# Side-chain changes in a nanobody against a Hymenobacter protein

Our target was a T9SS type A sorting domain-containing protein from Hymenobacter sp. J193, possibly one domain of it: MNNFGILDLSGIPLAVEPDSRTPSTSMQLWPNPAQRVVQVAGLPAGQPLQFYDALGRLALTLPAPRGSAQVQLPPSLKPGVYIVRCGPATRRLVVE

The starting binder was this nanobody: QVQLVESGGGLVQAGGTLKLSCAASGSISSLFQMAWYRQAPGKQRELVASILFDGFTNYADSVKGRFTISKDNAENTLYLRMNSLKPEDTAVYYCKALRFGKSDVAAYWGQGTQVTVSS

Here is the predicted structure of the unmutated complex.
């Protein structure tokens, strides 16, 4: 939430305000599907980014990125569906 | 710990329908994936279908269009509806669940339920 700044790119700022809050399990990954590069935002501080494959095997661990980051996916990460975990945050990523 | 109990297997004629159930209990709040696997005699256990925490489903090519995986979150029960069954679908069907641990993933399996499709 902190580093997204926004609602969505369709341009609908409503009266829904960011609280003085601090997010969060609001991790975002884009593009999804991704090929070689994925942007990540809303990451819990100090937590590694982990990619699990469809069989539950840990396929990739990256060091704790700070806030927003651009992640290069190594060629060894095969196309498929992954579960990306950072601390309590979880998202599905399709790699093409 | 997670316990998984399958039911709904049996003998069915080719072209028939069965619905398998897998009731999950225990420490289930951190499950992020559930799946059906099957193992025919003399073959390796293979993935049939899976469903993720966000509802995304995946199917083996051999069952696409015939089988449907779903999950009832209120009942903590995974289902597999199997239509247009073929003799090659004969196997023991297993429920699997994946749960996040602190730094790893734990896998849990049910005992299996036999599905037999006669010609």
């Amino acid at each position: 939430m902190n580093n997204f700044g926004i609602l969505d790119l369709s341009g609908i700022p409503l009266a829904v305000e960011p609280d003085s809050r601090t997010p969060s399990t609001s991790m975002q990954l884009w593009p999804n599907p991704a090929q070689r590069v994925v942007q990540v935002a809303g990451l819990p501080a100090g937590q590694p980014l982990q990619f699990y494959d469809a069989l539950g095997r840990l396929a990739l661990t990256l060091p704790a990125p700070r806030g927003s980051a651009q992640v290069q996916l190594p060629p060894s990460l095969k196309p498929g569906v992954y579960i990306v975990r950072c601390g309590p945050a979880t998202r599905r990523l399709v790699v093409e | 710990q997670v316990q998984l109990v399958e039911s709904g297997g049996g003998l069915v004629q080719a072209g028939g329908t069965l619905k398998l159930s897998c009731a999950a209990s225990g420490s289930i709040s951190s499950l992020f994936q559930m799946a059906w696997y099957r193992q025919a005699p003399g073959k390796q256990r293979e993935l049939v279908a899976s469903i993720l925490f966000d509802g995304f489903t995946n199917y083996a090519d051999s069952v696409k269009g015939r089988f449907t995986i779903s999950k009832d979150n209120a009942e903590n029960t995974l289902y597999l509806r199997m239509n247009s069954l073929k003799p090659e679908d004969t196997a023991v069907y297993y429920c699997k669940a994946l749960r996040f641990g602190k730094s790893d993933v734990a896998a849990y399996w049910g005992q299996g339920t036999q599905v037999t499709v006669s010609s």

Numbering is sequential along each chain, not by an antibody scheme. The structures and binding effects, however plausible, were computed and never measured.

The target's site combined strands bearing Tyr52, Val81, Ile83, Arg85, Thr90, Arg91 and Arg92 with a loop from Asp53 to Gly56. All three of the binder's CDR loops touched it. Each variant was made from, and compared with, the best design so far, the parent sequence.

1. In the Phe100Leu + Ser103Tyr variant, the binder's predicted hold on the target was far weaker. In CDR3, Phe100 had rested against the target's Tyr52, Ile83, Arg85 and Thr90, while Ser103 only grazed the site. No reliable pose emerged. Losing the ring or adding bulk at 103 could have been responsible.

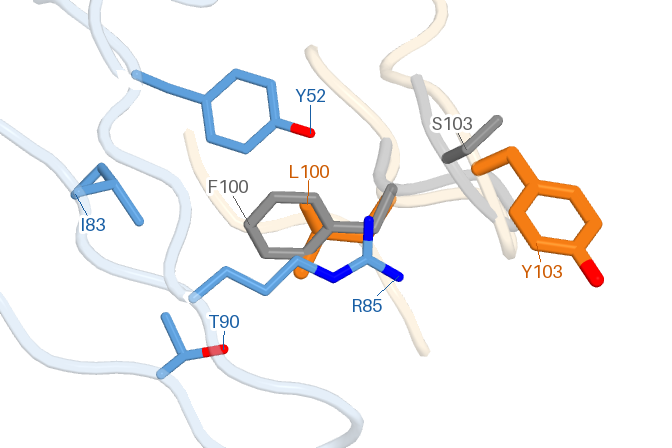
Phe100Leu + Ser103Tyr laid onto the parent's pose, with old side chains gray, new ones orange, and target Tyr52, Ile83, Arg85 and Thr90 blue. The close-ups each come from a single predicted structure, whose polar contacts are dashed; the text goes by what most predictions agree on, which may be fewer bonds.

2. Phe53Leu + Gly101Tyr appeared, in the model, to impair binding severely. CDR2's Phe53 had lain against the target's Ile83, Thr90 and Arg91, and the backbone of CDR3's Gly101 had hydrogen-bonded to target Arg85. The variant could not be placed confidently, and either change might explain that.

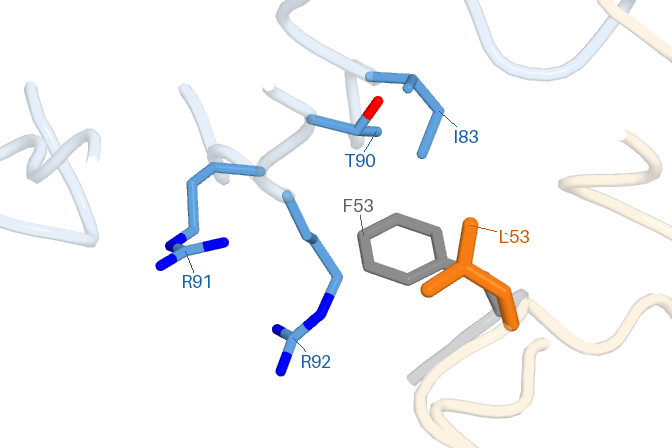
Phe53Leu laid onto the parent's pose, with target Ile83, Thr90, Arg91 and Arg92.

3. When we introduced Phe32Ala, we saw much looser predicted binding. This CDR1 ring had covered the target's Ile83, and without it no dependable pose was found. A methyl group was probably too small to cover that hydrophobic side chain.

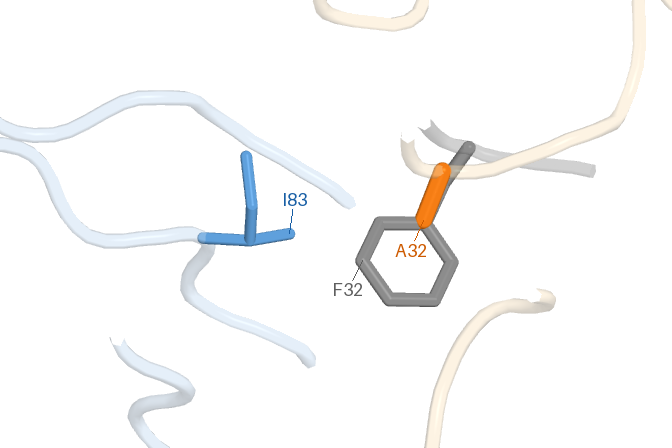
Phe32Ala laid onto the parent's pose, with target Ile83.

4. The Leu98Asp + Gly101Ser variant's computed affinity decreased sharply, and its placement was uncertain. CDR3's Leu98 had brushed the target's Leu55 and Gly56. A charge beside that nonpolar spot may have been costly, though the change at 101 could also have contributed.

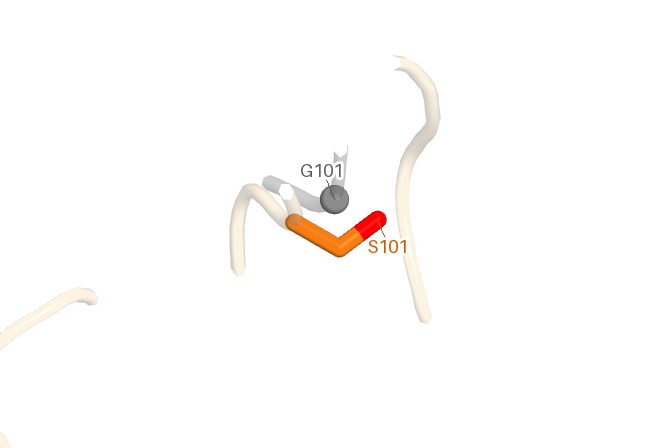
Gly101Ser, with no target residue near enough to draw.

5. When Asn58Leu was applied, modelled binding strengthened. In CDR2, Asn58 had made no lasting contact, whereas leucine reached the target's Val81, plausibly extending the hydrophobic interface. The pose shifted, and the binder's Phe53 left target Ile83. This became the parent sequence.

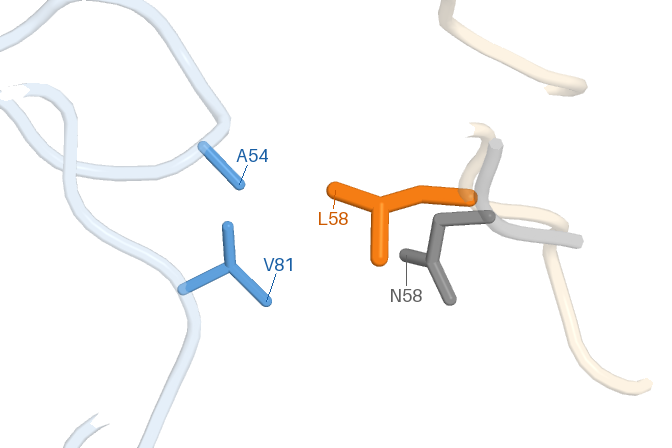
Asn58Leu, with target Ala54 and Val81.

6. In the Phe32Leu + Asp54Glu variant, the predicted hold was much weaker, with no trustworthy pose. The binder's Phe32 had contacted target Ile83, and CDR2's Asp54 had formed a salt bridge with target Arg92. Both changes preserved general chemistry, so shape or reach probably mattered at one position or both.

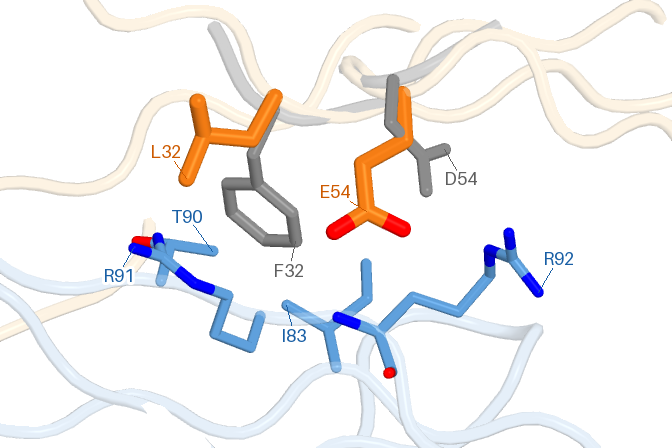
Phe32Leu + Asp54Glu laid onto the parent's pose, with target Ile83, Thr90, Arg91 and Arg92.

7. Phe56Tyr + Asp104Gly appeared to improve predicted binding. CDR2's Tyr56 kept phenylalanine's contacts with the target's Val81 and Arg92. In CDR3, Asp104 had skimmed target Arg85, and glycine skimmed both that and target Tyr52. Such similar contacts did not explain the gain. Both changes entered the parent sequence.

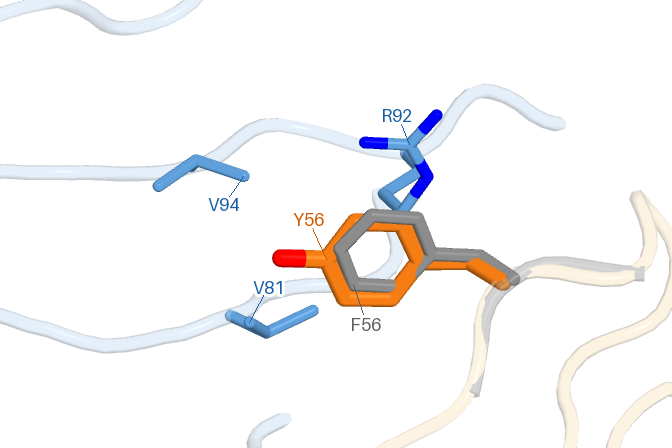
Phe56Tyr, with the old binder laid onto the new pose beside target Val81, Arg92 and Val94.

8. With Asp54Trp, what we saw was looser computed binding. Tryptophan pressed against the target's Val81, Ile83 and Arg92 but gave up the salt bridge. The pose moved, adding contacts with the target's loop while the binder's Tyr37, Leu52 and Phe53 lost target Leu55, Arg92 and Thr90, respectively. The new packing seemingly could not repay those losses.

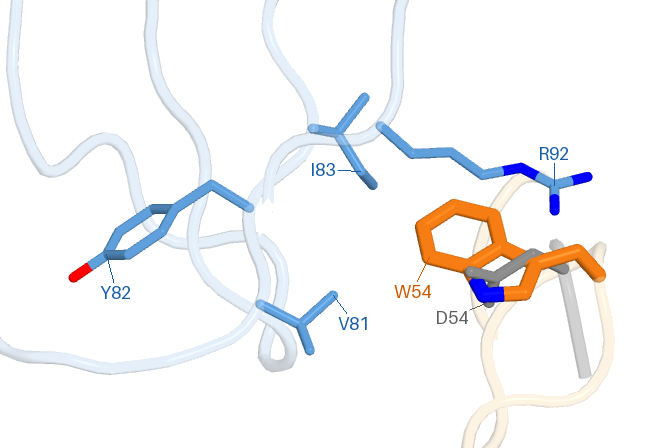
Asp54Trp, with the old binder laid onto the new pose beside target Val81, Tyr82, Ile83 and Arg92.

9. The Phe100Tyr + Gly104Leu variant's predicted affinity fell steeply. The binder's Phe100 had sat against target Tyr52 and Arg85, with Gly104 at their edge. No convincing pose remained. Both changes added bulk near the same residues, and either might have disturbed the fit.

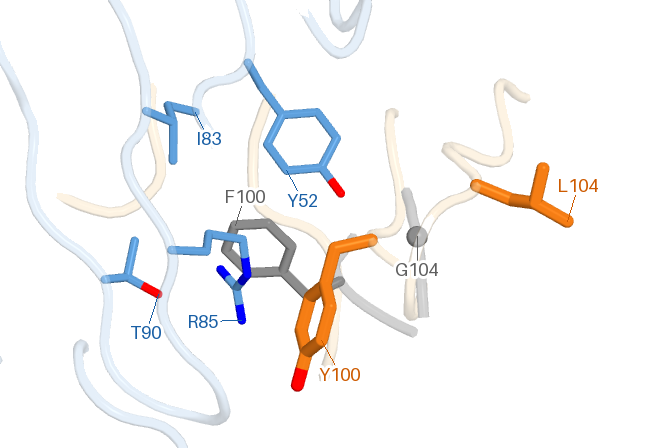
Phe100Tyr + Gly104Leu, with target Tyr52, Ile83, Arg85 and Thr90.

10. When Tyr56Asp + Ser103Ile was applied, modelled binding weakened greatly, leaving the pose unresolved. The binder's Ser103 had no consistent contact, while Tyr56 had spanned target Val81 and Arg92. Losing that ring seemed the likelier cause, since aspartate could complement the arginine but offered the valine little.

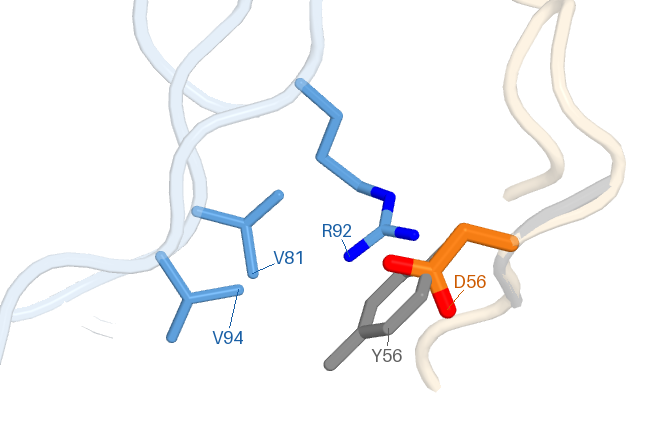
Tyr56Asp laid onto the parent's pose, with target Val81, Arg92 and Val94.

11. In the Gln33Leu variant, the predicted hold was stronger. CDR1's Gln33 had hydrogen-bonded to the backbone of target Ala54, and leucine packed against that residue instead. Although the binder's Tyr37 lost target Leu55, a nonpolar side chain apparently suited this loop better. This became the parent sequence.

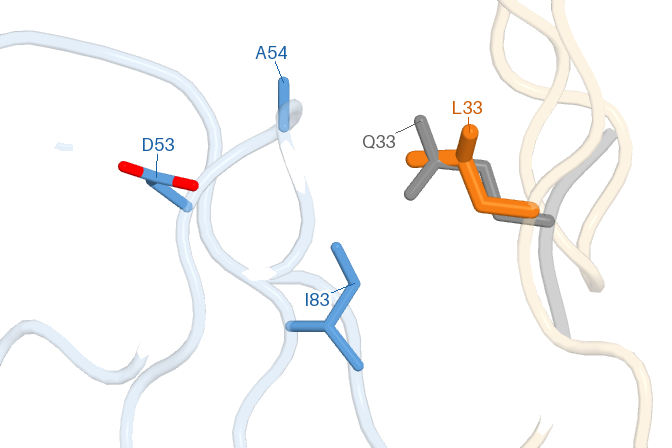
Gln33Leu, with target Asp53, Ala54 and Ile83.

12. Tyr56Trp appeared to impair computed binding. Tryptophan still met the target's Val81 and Arg92, but the binder's Leu58 lost its contact with that valine. The larger ring may have crowded out its neighbor.

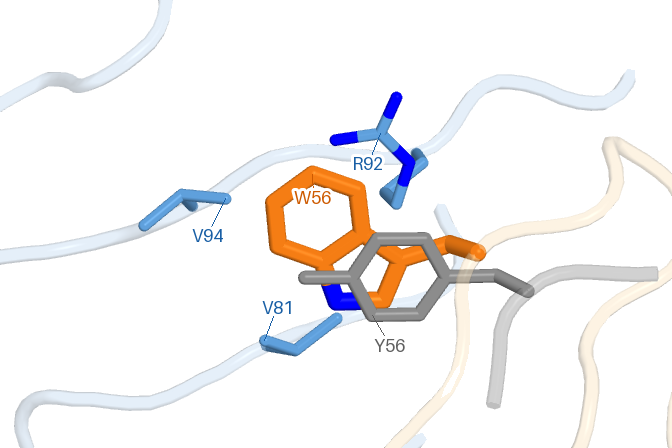
Tyr56Trp, with target Val81, Arg92 and Val94.

13. When we introduced Leu98Asn + Gly101Thr, we saw tighter predicted binding. Asn98 still only brushed target Leu55 and Gly56, and Thr101 kept the backbone hydrogen bond to target Arg85. The differences lay elsewhere: the binder's Gly104 added a backbone bond to Arg85, Leu33 moved from target Ala54 to Leu55, and framework Leu47 joined it there. These contacts may explain the gain, though neither change could be credited alone. Both entered the parent sequence.

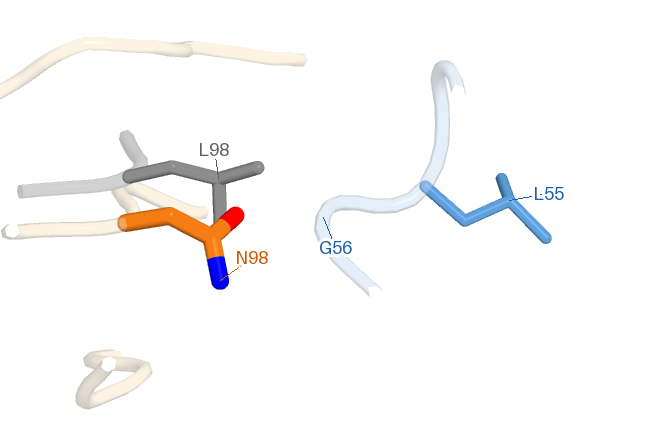
Leu98Asn, with target Leu55 and Gly56.

14. The Leu52Ile + Phe100Thr variant's modelled affinity decreased greatly, and the pose shifted. CDR2's Ile52 retained leucine's contacts with target Ile83 and Arg92. Thr100 kept target Arg85 but lost target Tyr52, making the missing ring the stronger suspect.

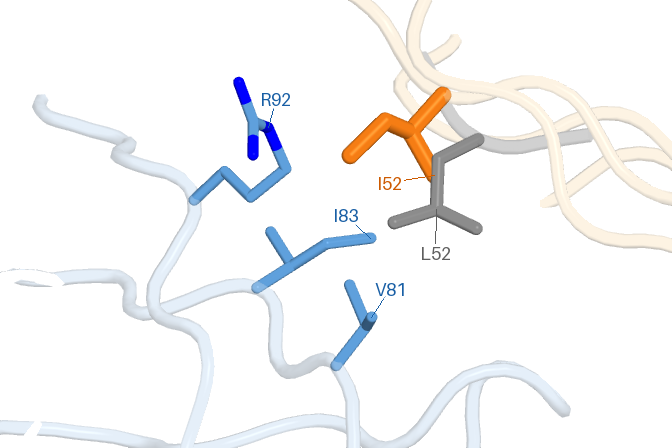
Leu52Ile, with target Val81, Ile83 and Arg92.

15. When Gly55Asp + Lys102Pro was applied, predicted binding persisted about unchanged, despite a shift in pose. CDR2's position 55 made no regular contact either way, and proline lost only CDR3 Lys102's glancing touch on target Arg85. Both positions seemed peripheral, and we kept the parent sequence.

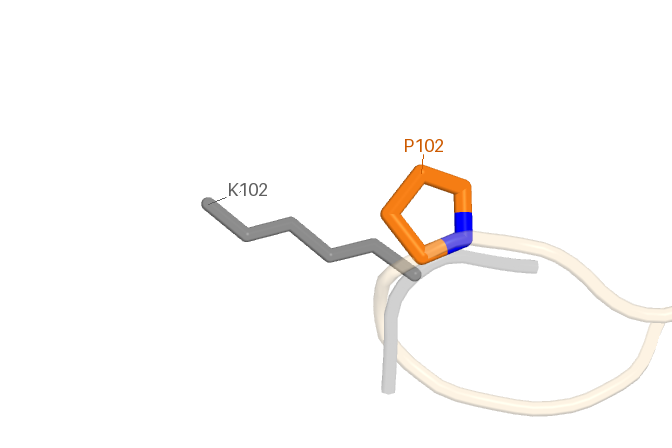
Lys102Pro, with no target residue close enough to show.

16. In the Ser103Asp variant, the computed hold was much the same. Serine had grazed target Gln50 and Arg85, while aspartate found no stable partner, so its charge probably went unused. The binder's Phe53 gained contact with target Arg92, but the parent sequence stayed.

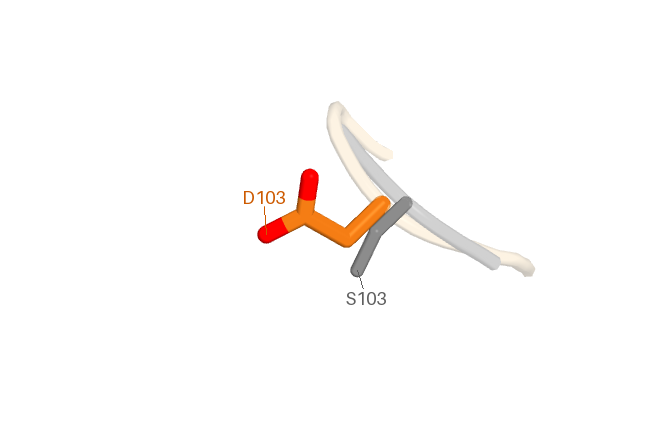
Ser103Asp, with no target residue within drawing range.

17. Gly55Asp + Arg99Gln appeared to have little effect on predicted binding. Neither binder position, in CDR2 or CDR3, engaged the target consistently before or after, which probably explained the tolerance. The binder's Phe53 again reached target Arg92, and again we kept the parent sequence.

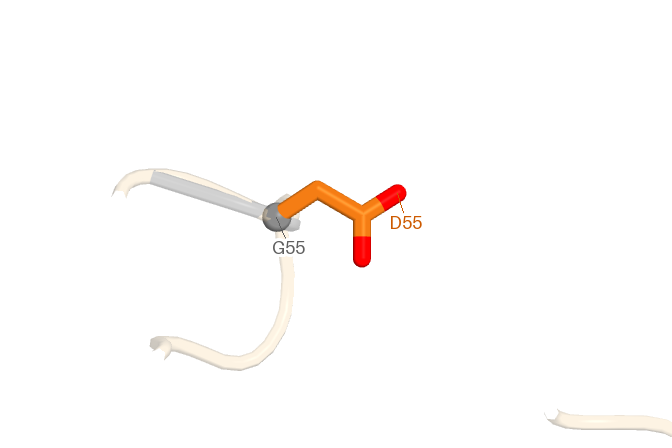
Gly55Asp, with no target residue near enough to appear.

18. With Phe100Tyr alone, what we saw was far looser predicted binding. Tyrosine kept target Arg85 and hydrogen-bonded to target Thr90, but lost the packing against target Tyr52. Accommodating the hydroxyl may have drawn the ring away. This change could therefore have sufficed to undermine variant 9.

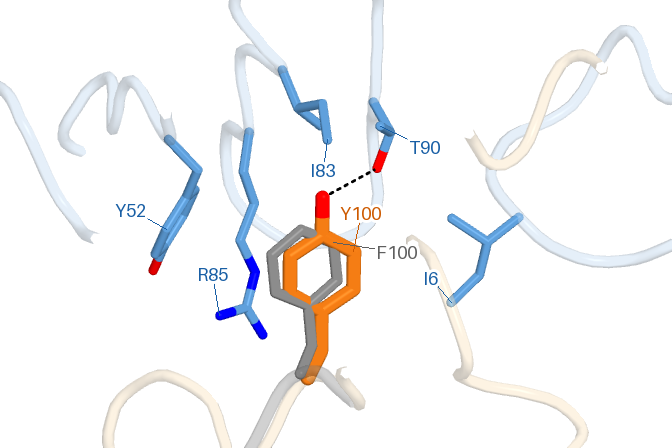
Phe100Tyr, with target Ile6, Tyr52, Ile83, Arg85 and Thr90.

The best design was variant 13, carrying Gln33Leu + Phe56Tyr + Asn58Leu + Leu98Asn + Gly101Thr + Asp104Gly. It had a confidently modelled interface and was predicted to bind far better than the start: QVQLVESGGGLVQAGGTLKLSCAASGSISSLFLMAWYRQAPGKQRELVASILFDGYTLYADSVKGRFTISKDNAENTLYLRMNSLKPEDTAVYYCKANRFTKSGVAAYWGQGTQVTVSS

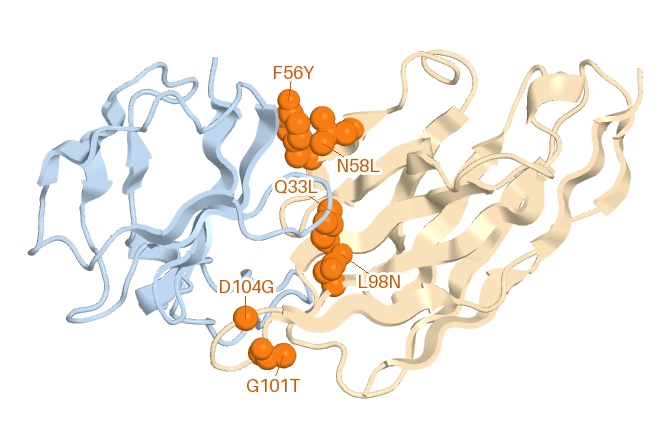
The final complex, with the target pale blue, the binder pale orange, and side chains differing from the start as orange spheres.

So what did this target want? The predictions favored hydrophobic cover for its Ile83, supplied by the binder's Phe32, Leu52 and Phe53, and for its Val81, supplied by Tyr56 and Leu58. They favored a small acid, binder Asp54, opposite target Arg92. At the target's Leu55, the preferred design placed leucines 33 and 47 against the side chain and had Lys96 hydrogen-bond to the backbone.

In CDR3, the predictions favored phenylalanine at 100 against target Tyr52 and Arg85, with binder Val105 also on Tyr52. The binder's Thr101 and Gly104 held Arg85 through their backbones, while its positions 55, 99, 102 and 103 tolerated some changes without benefit.

The predictions argued against shrinking Phe32, putting tryptophan at binder position 54 or 56, or replacing Phe100, even with tyrosine. At this site, a new hydrogen bond was a poor trade for well-fitted packing.